# Nanobody variants against UPF0235 protein ENT25_14360

The target is UPF0235 protein ENT25_14360, from a Desulfobacterales bacterium.

Target sequence: METEALIRVKVTPRSSKNRIAGKEKGVYRVKVTSAPVEGKANDALIALLAEELGVPKRDIEVVSGKTGRLKRVRIRGMSEVAVTQVLDAKSQEQKARS

Starting nanobody, numbered sequentially along the chain: QVQLVESGGGLVQAGGSLRLSCAASERLSSGGAMGWFRQAPGKEREFVAAIRGSGALTDYADSVKGRFTISRDNNKNTISLQMNSLKPEDTAVYYCAAKKYWSYLRDKDDVDHWGQGTQVTVSS

Structure prediction before any mutation:
Amino acid sequence: METEALIRVKVTPRSSKNRIAGKEKGVYRVKVTSAPVEGKANDALIALLAEELGVPKRDIEVVSGKTGRLKRVRIRGMSEVAVTQVLDAKSQEQKARS
Amino acid sequence: QVQLVESGGGLVQAGGSLRLSCAASERLSSGGAMGWFRQAPGKEREFVAAIRGSGALTDYADSVKGRFTISRDNNKNTISLQMNSLKPEDTAVYYCAAKKYWSYLRDKDDVDHWGQGTQVTVSS
Repeated sequence: METEALIRVKVTPRSSKNRIAGKEKGVYRVKVTSAPVEGKANDALIALLAEELGVPKRDIEVVSGKTGRLKRVRIRGMSEVAVTQVLDAKSQEQKARS
Repeated sequence: QVQLVESGGGLVQAGGSLRLSCAASERLSSGGAMGWFRQAPGKEREFVAAIRGSGALTDYADSVKGRFTISRDNNKNTISLQMNSLKPEDTAVYYCAAKKYWSYLRDKDDVDHWGQGTQVTVSS
């Protein structure tokens, strides 16, 4: 039985560092340092999520919004509850620092 | 090479409690996991509980929820498993486990490091 999560993210390229910047209306705001070129922004998003969640990159896929800033991302091997718990905590940390 | 050393096993009456500990020789990744599997004679090694390298994220097998509590000592790379309301079916060798990734947490074949095991025996 395979566990997976589906989340929505909005990516801002050309930022000063890669980070989970917040959450608004169920969408995680994510900042990446890469240029706003389709492949590079998606690669940076996948790498950030892999590190933050503890999931190999091969188990993370952008399933819609590959050319836009609003994306849907599938994470295999980790439940949506667990993914949300990790990402919500990261969003709260950034909010408290700002 | 990471080494895991378990302690705290023993013989206990049904309804009793035991606390297991596992010390790791080095710190594991913050996104990974340490935890416990167990193996009864003639059965497959099965997932018991795990705790994430950072934060408060935990996972438990259904058979132990509400009875077992996993915890982490941030200063010593040690995890503990508090086992309450023990039943004869909890009798097994308990193995400490560590892995780089949280994903596929319950899969014994995805574990990177195993301890040598500690026997827990629950008599009726």

The structures and binding effects described here are computed estimates that experiments would have to confirm.

## The CDR1 and CDR3 loops

Do the binder mutations G31→Q and Y104→W together give better affinity than the starting design, our first reference? No, predicted affinity is poorer. In the reference, G31 in CDR1 grazes target L53 and G54, while Y104 in CDR3 rests against target R76 and G77 and makes a backbone hydrogen bond with G77. The variant cannot be placed reliably on the target, so its contacts are unknown. Both mutations add bulk, but neither can be singled out as the cause.

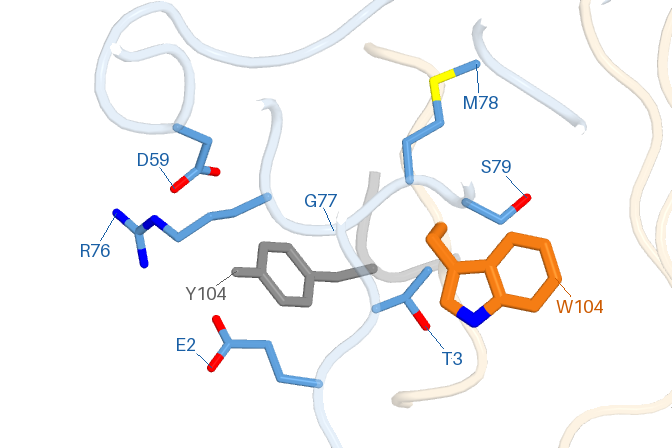
Y104→W near target R76 and G77, with the variant laid onto the earlier pose, the old side chain gray, the new one orange and target residues blue. Only one of the repeated predictions is pictured each time, with dashes for its possible hydrogen bonds; a bond that most other predictions lack is treated as absent in the text.

Is S103→N in CDR3 tolerated without loss of affinity? Yes, and predicted affinity even improves. Serine lies against target V55 and G77. Asparagine keeps both contacts and adds hydrogen bonds to target D59 and the backbone of R76, probably because its amide reaches polar partners that a short hydroxyl cannot. This variant becomes the reference.

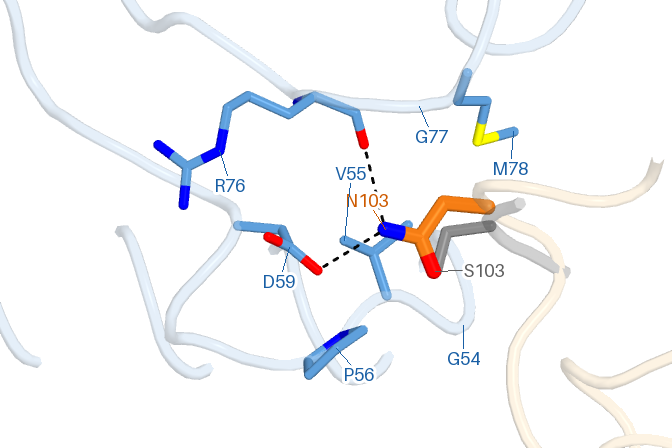
S103→N with target V55, D59, R76 and G77.

## CDR2 and the residues around it

Do R52→Q and A56→V, both in CDR2, make the nanobody bind better? Yes, predicted binding goes up. Binder R52 hydrogen-bonds to the backbone of target E52 and L53, and glutamine keeps only the bond to L53. A56 has no lasting contact, whereas valine packs against Q85 and V86 on a target helix and bonds to Q85 through its own backbone. Binder L57 now reaches V86 too. The added nonpolar packing is a plausible source of the gain, though the mutations are not tested separately. Both are carried forward.

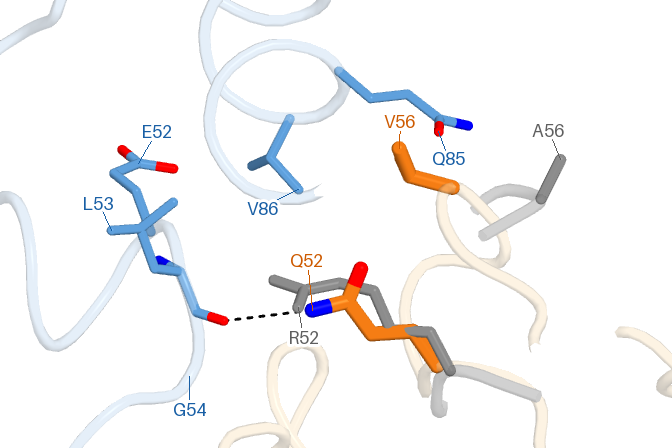
R52→Q and A56→V with target E52, L53, Q85 and V86.

Is the S29→T variant, altered in CDR1, a poorer binder than the reference? No, it is predicted to be about equivalent. Neither residue holds a contact with the target, so the extra methyl group seems to have nothing to act on. The reference keeps S29.

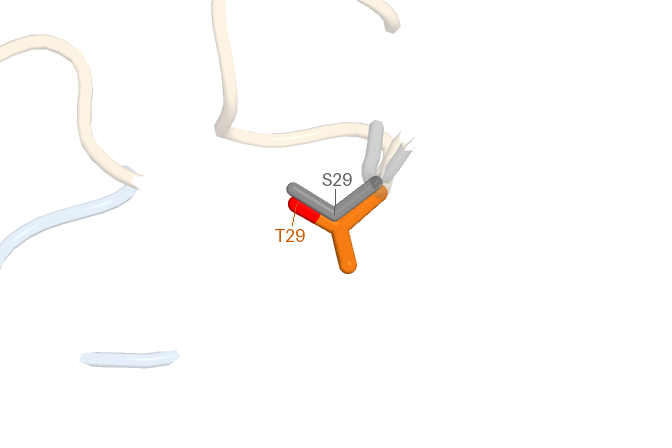
S29→T, with no target residue near enough to be drawn.

Is the S54→N variant a stronger binder than the reference? Yes, it is predicted to be stronger. Serine at this CDR2 position makes no stable contact, but asparagine hydrogen-bonds to the backbone of target E52. CDR1 engages as well: binder S30 bonds to target E51 and E52, and binder G31 forms a backbone-to-backbone bond with E51. Meanwhile, binder N103 loses its contacts with target V55, D59 and R76. The trade suggests that a hold on the helix bearing E51 and E52 is worth more than those CDR3 contacts. N54 joins the reference.

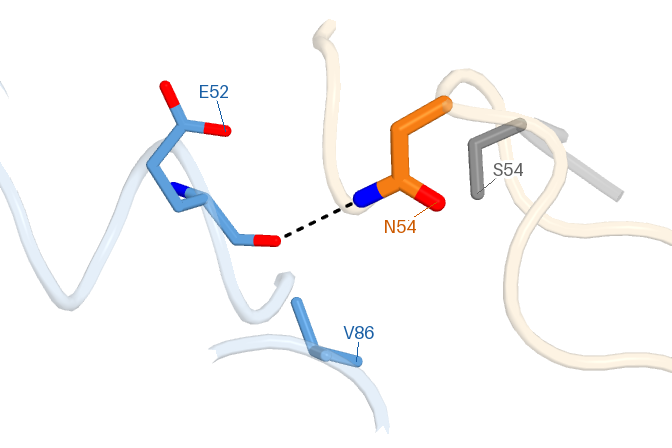
S54→N with target E52 and V86.

## Positions on the periphery

Does S29→R give the nanobody better affinity than the reference has? No, modelled affinity is poorer. Binder S29 now brushes target E51, and although arginine could in principle pair with that glutamate, it finds no steady partner. Binder S30 and G31 lose their hydrogen bonds to target E51 and E52, while N103 recovers its earlier contacts. Given that threonine was neutral here, albeit before CDR1 engaged, the long, charged side chain may be what unsettles the loop.

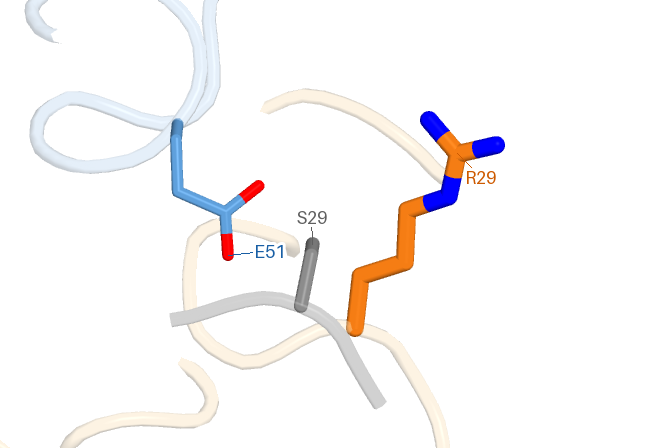
S29→R with target E51.

Can CDR3 take D110→K without losing affinity? Yes, and computed affinity even rises. Neither aspartate nor lysine stays in touch with the target, so the contacts do not explain the gain. Reversing the charge might affect loop shape or longer-range electrostatics, but that is conjecture. K110 is kept in the new reference.

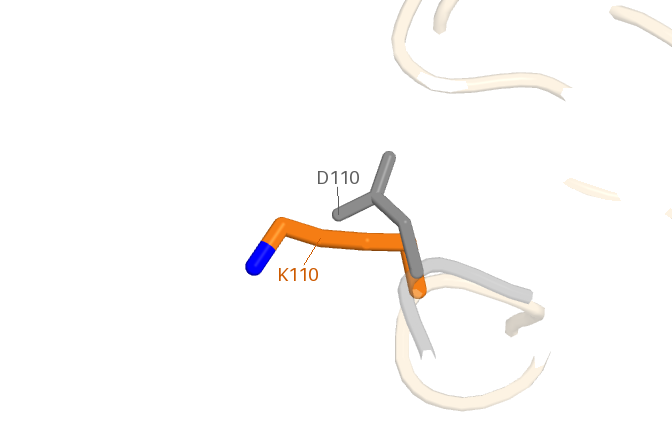
D110→K, with no target residue close enough to appear.

## The aromatic pair in CDR3

Does W102→V make the nanobody bind better? No, it is predicted to bind far worse. Tryptophan packs against target M78 and forms a backbone-to-backbone hydrogen bond with target G54. Valine does neither and only skims target L53 and G54, and binder N54 also loses its bond to target E52. A small hydrophobic group apparently cannot replace the broad ring that reaches the methionine.

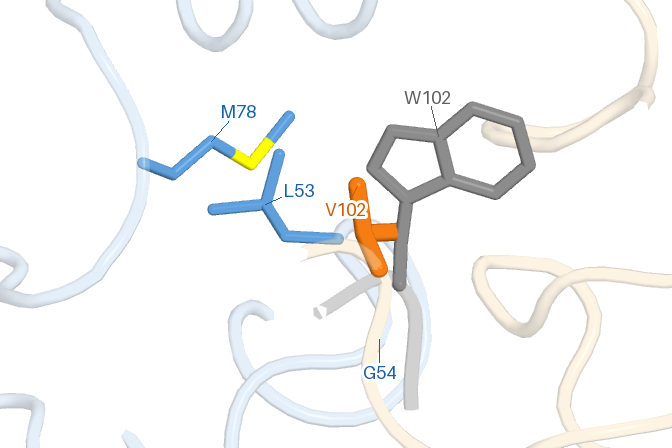
W102→V with target L53, G54 and M78.

Is the Y101→Q variant a poorer binder than the reference? Yes, it is predicted to be poorer. Tyrosine lies across G54, V55 and P56 in a target loop, and glutamine keeps G54 and P56 but misses V55. A flexible polar chain probably covers this largely nonpolar stretch less well than a flat ring does.

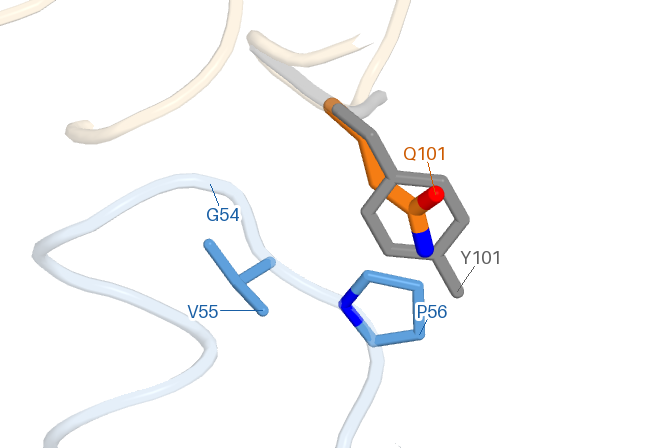
Y101→Q with target G54, V55 and P56.

Is the Y101→G variant a stronger binder than the reference? No, it is predicted to be much weaker. With no side chain, the position makes only glancing contact with target G54 and V55. Binder S30 and N54 also lose their hydrogen bonds to target E52, and the contacts N103 gains with target V55, D59 and G77 do not compensate. The larger drop than with glutamine suggests that even partial cover of this loop has value.

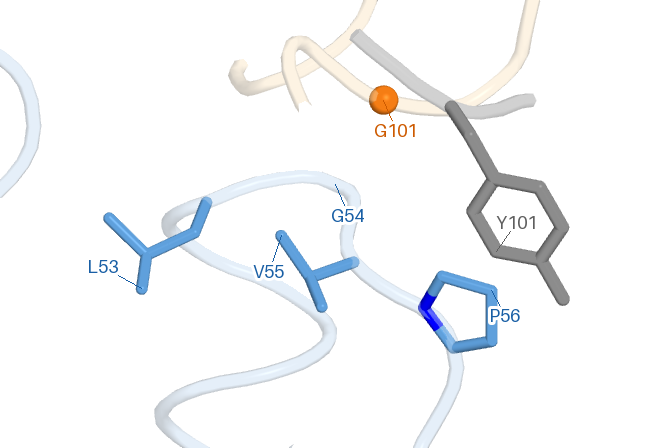
Y101→G with target L53, G54, V55 and P56.

Does W102→N give better affinity than the reference has? No, predicted affinity is far poorer. Asparagine preserves the backbone bond with target G54 and adds a bond to the backbone of target L53, but the packing on M78 disappears. The nanobody shifts on the target, with S30 and G31 giving up their bonds to target E51 and E52 as N103 regains its old contacts. Valine and asparagine both lose M78, which points to tryptophan's packing as something hydrogen bonds here do not replace.

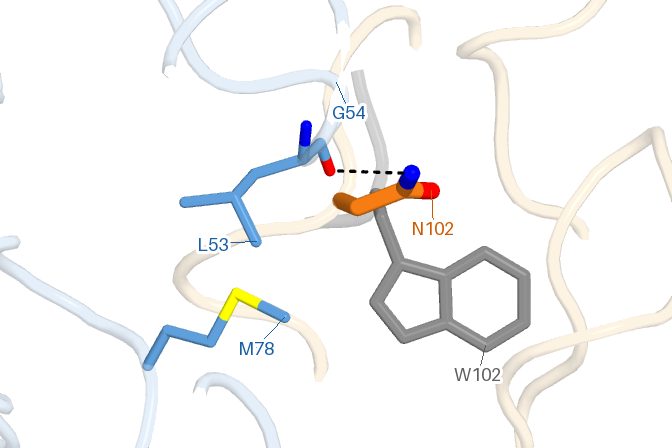
W102→N with target L53, G54 and M78.

## CDR1 and CDR2 beside target E51 and E52

Is G31→S tolerated without loss of affinity? No, the prediction is that affinity drops. Glycine bonds to the backbone of target E51 through its own backbone, and serine uses its side chain instead. Binder S30 loses its bonds to target E51 and E52, and N54 loses its bond to E52. Contacts return elsewhere, from binder V56 to target Q85 and from N103 to target V55 and D59, without making up the difference. The loop may need glycine's small size or backbone freedom to sit against the helix.

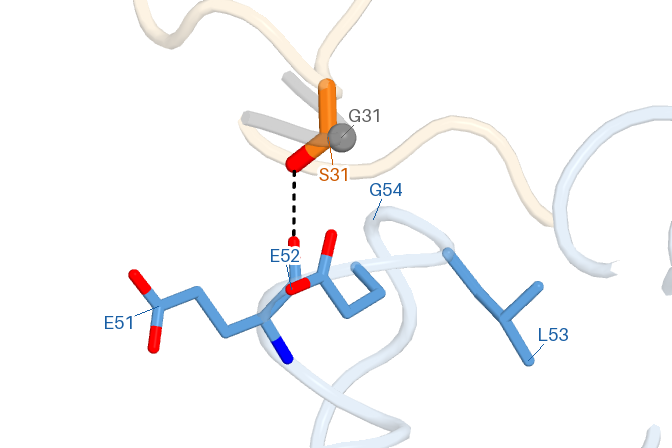
G31→S with target E51, E52, L53 and G54.

Do S30→Y and G32→K together improve binding? No, modelled binding is far worse. Binder S30 packs against and hydrogen-bonds to both target E51 and E52, while tyrosine keeps no stable contact. G32 just touches target G54, and lysine only grazes E51 and G54. Binder G31 and N54 lose their bonds to the helix, and N103 recovers its contacts. Two large side chains may not fit this close approach, though their separate effects are unknown.

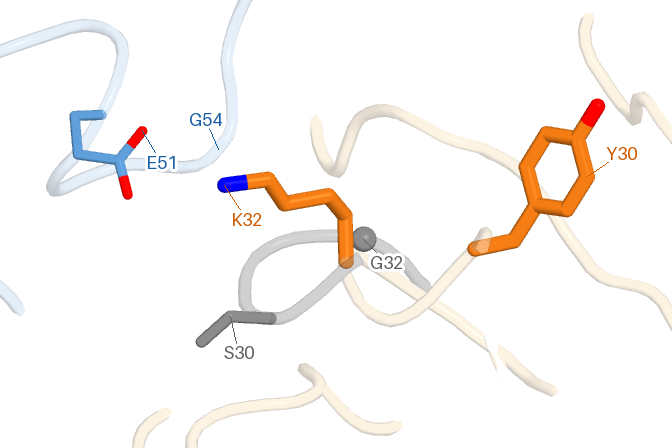
S30→Y and G32→K with target E51 and G54, the old binder laid onto the new pose.

Is the G31→D variant a poorer binder than the reference? Yes, and by a wide predicted margin. Aspartate rests against target G54 in place of glycine's backbone bond with E51, and the pose shifts. Binder S30 loses its bonds to target E51 and E52, and Q52 loses its bond to target L53, although N103 re-engages. Since serine also fares worse than glycine, a side chain here may itself be costly, and negative charge near two glutamates could add to the penalty.

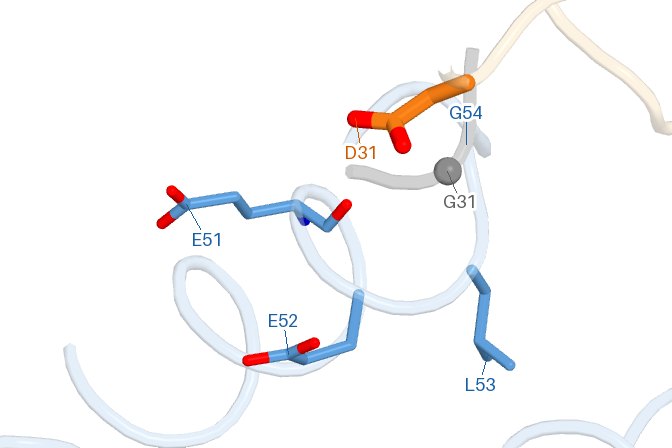
G31→D with target E51, E52, L53 and G54.

Is the N54→S variant, which restores the original CDR2 residue, a stronger binder than the reference? No, it is predicted to be weaker. Serine loses asparagine's bond to the backbone of target E52, and the bonds from binder S30 and G31 to the helix go with it. Binder V56 and N103 regain contacts with target Q85, V55 and D59. This largely mirrors the forward mutation and supports the idea that N54 helps seat CDR1.

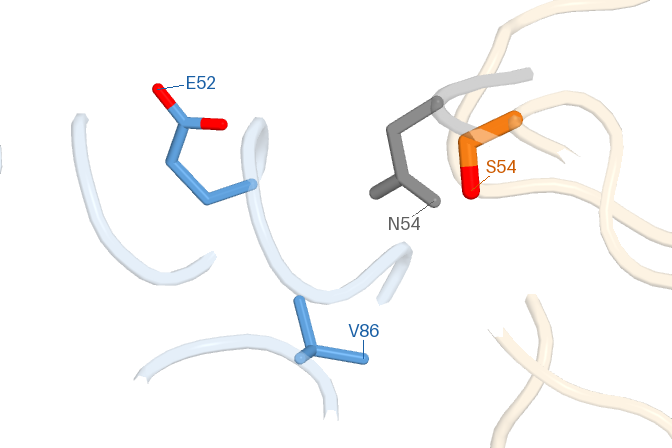
N54→S with target E52 and V86.

Does G32→D give the nanobody better affinity than the reference has? No, computed affinity is poorer. Glycine's faint contact with target G54 disappears, and aspartate forms no lasting one. So small a change hardly explains the result, though reduced loop flexibility or repulsion from the target's glutamates could contribute.

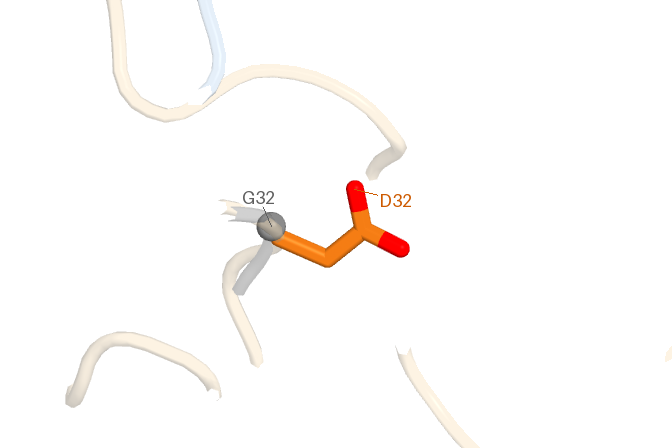
G32→D, with no target residue within drawing range.

## CDR3 on the target's G54–P56 loop

Is Y101→W tolerated without loss of affinity? No, predicted affinity falls. Tryptophan packs against target G54, V55 and P56 just as tyrosine does, so the contacts offer no clear reason. With glutamine and glycine also faring worse, the site seems to favor tyrosine's particular size and shape.

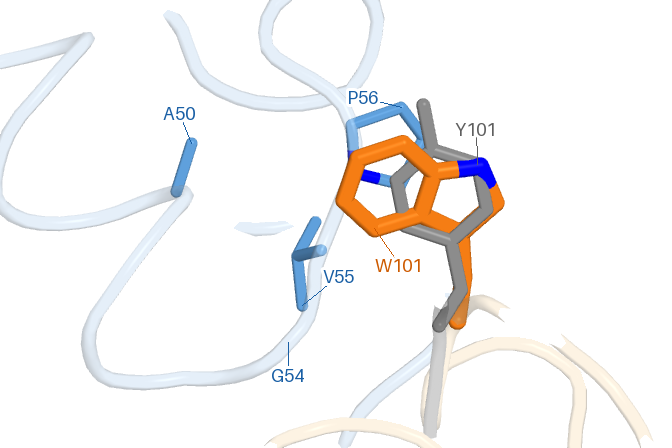
Y101→W with target A50, G54, V55 and P56.

## What the target asks of a binder

The best design overall carries R52→Q, S54→N, A56→V, S103→N and D110→K. It is predicted to bind far better than the starting nanobody, and its interface is modelled with confidence.

Final sequence: QVQLVESGGGLVQAGGSLRLSCAASERLSSGGAMGWFRQAPGKEREFVAAIQGNGVLTDYADSVKGRFTISRDNNKNTISLQMNSLKPEDTAVYYCAAKKYWNYLRDKDKVDHWGQGTQVTVSS

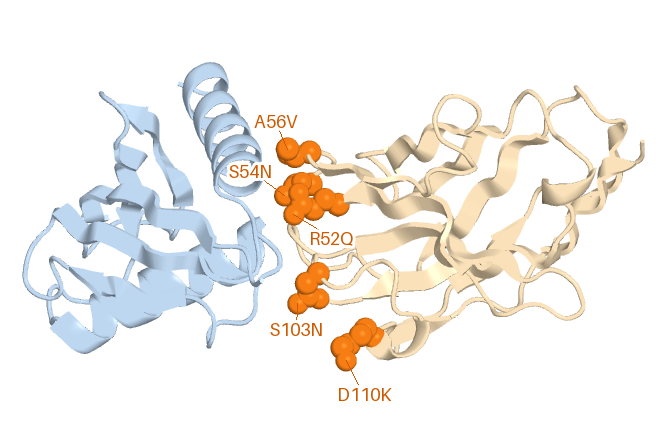
The final complex, with the target pale blue, the binder pale orange and the side chains that differ from the start as orange spheres.

The predictions favor aromatic packing from CDR3, with binder Y101 across target G54, V55 and P56, and W102 against target M78 while its backbone bonds to G54. Along target E51 to L53, they favor small or neutral polar residues that form hydrogen bonds, mostly to the target's backbone: S30 and G31 in CDR1, and Q52 and N54 in CDR2. Nonpolar binder V56 and L57 cover the helix bearing target A82, Q85, V86 and A89. N103 and K110 each bring a predicted gain when introduced, although neither is among the final design's main contacts.

The predictions argue against replacing Y101 or W102, adding side chains at binder positions 31 and 32, or putting bulky residues into this stretch of CDR1. They also disfavor giving up the hydrogen bonds to target E51 and E52, since every variant that exchanges these for renewed N103 contacts is predicted to bind worse.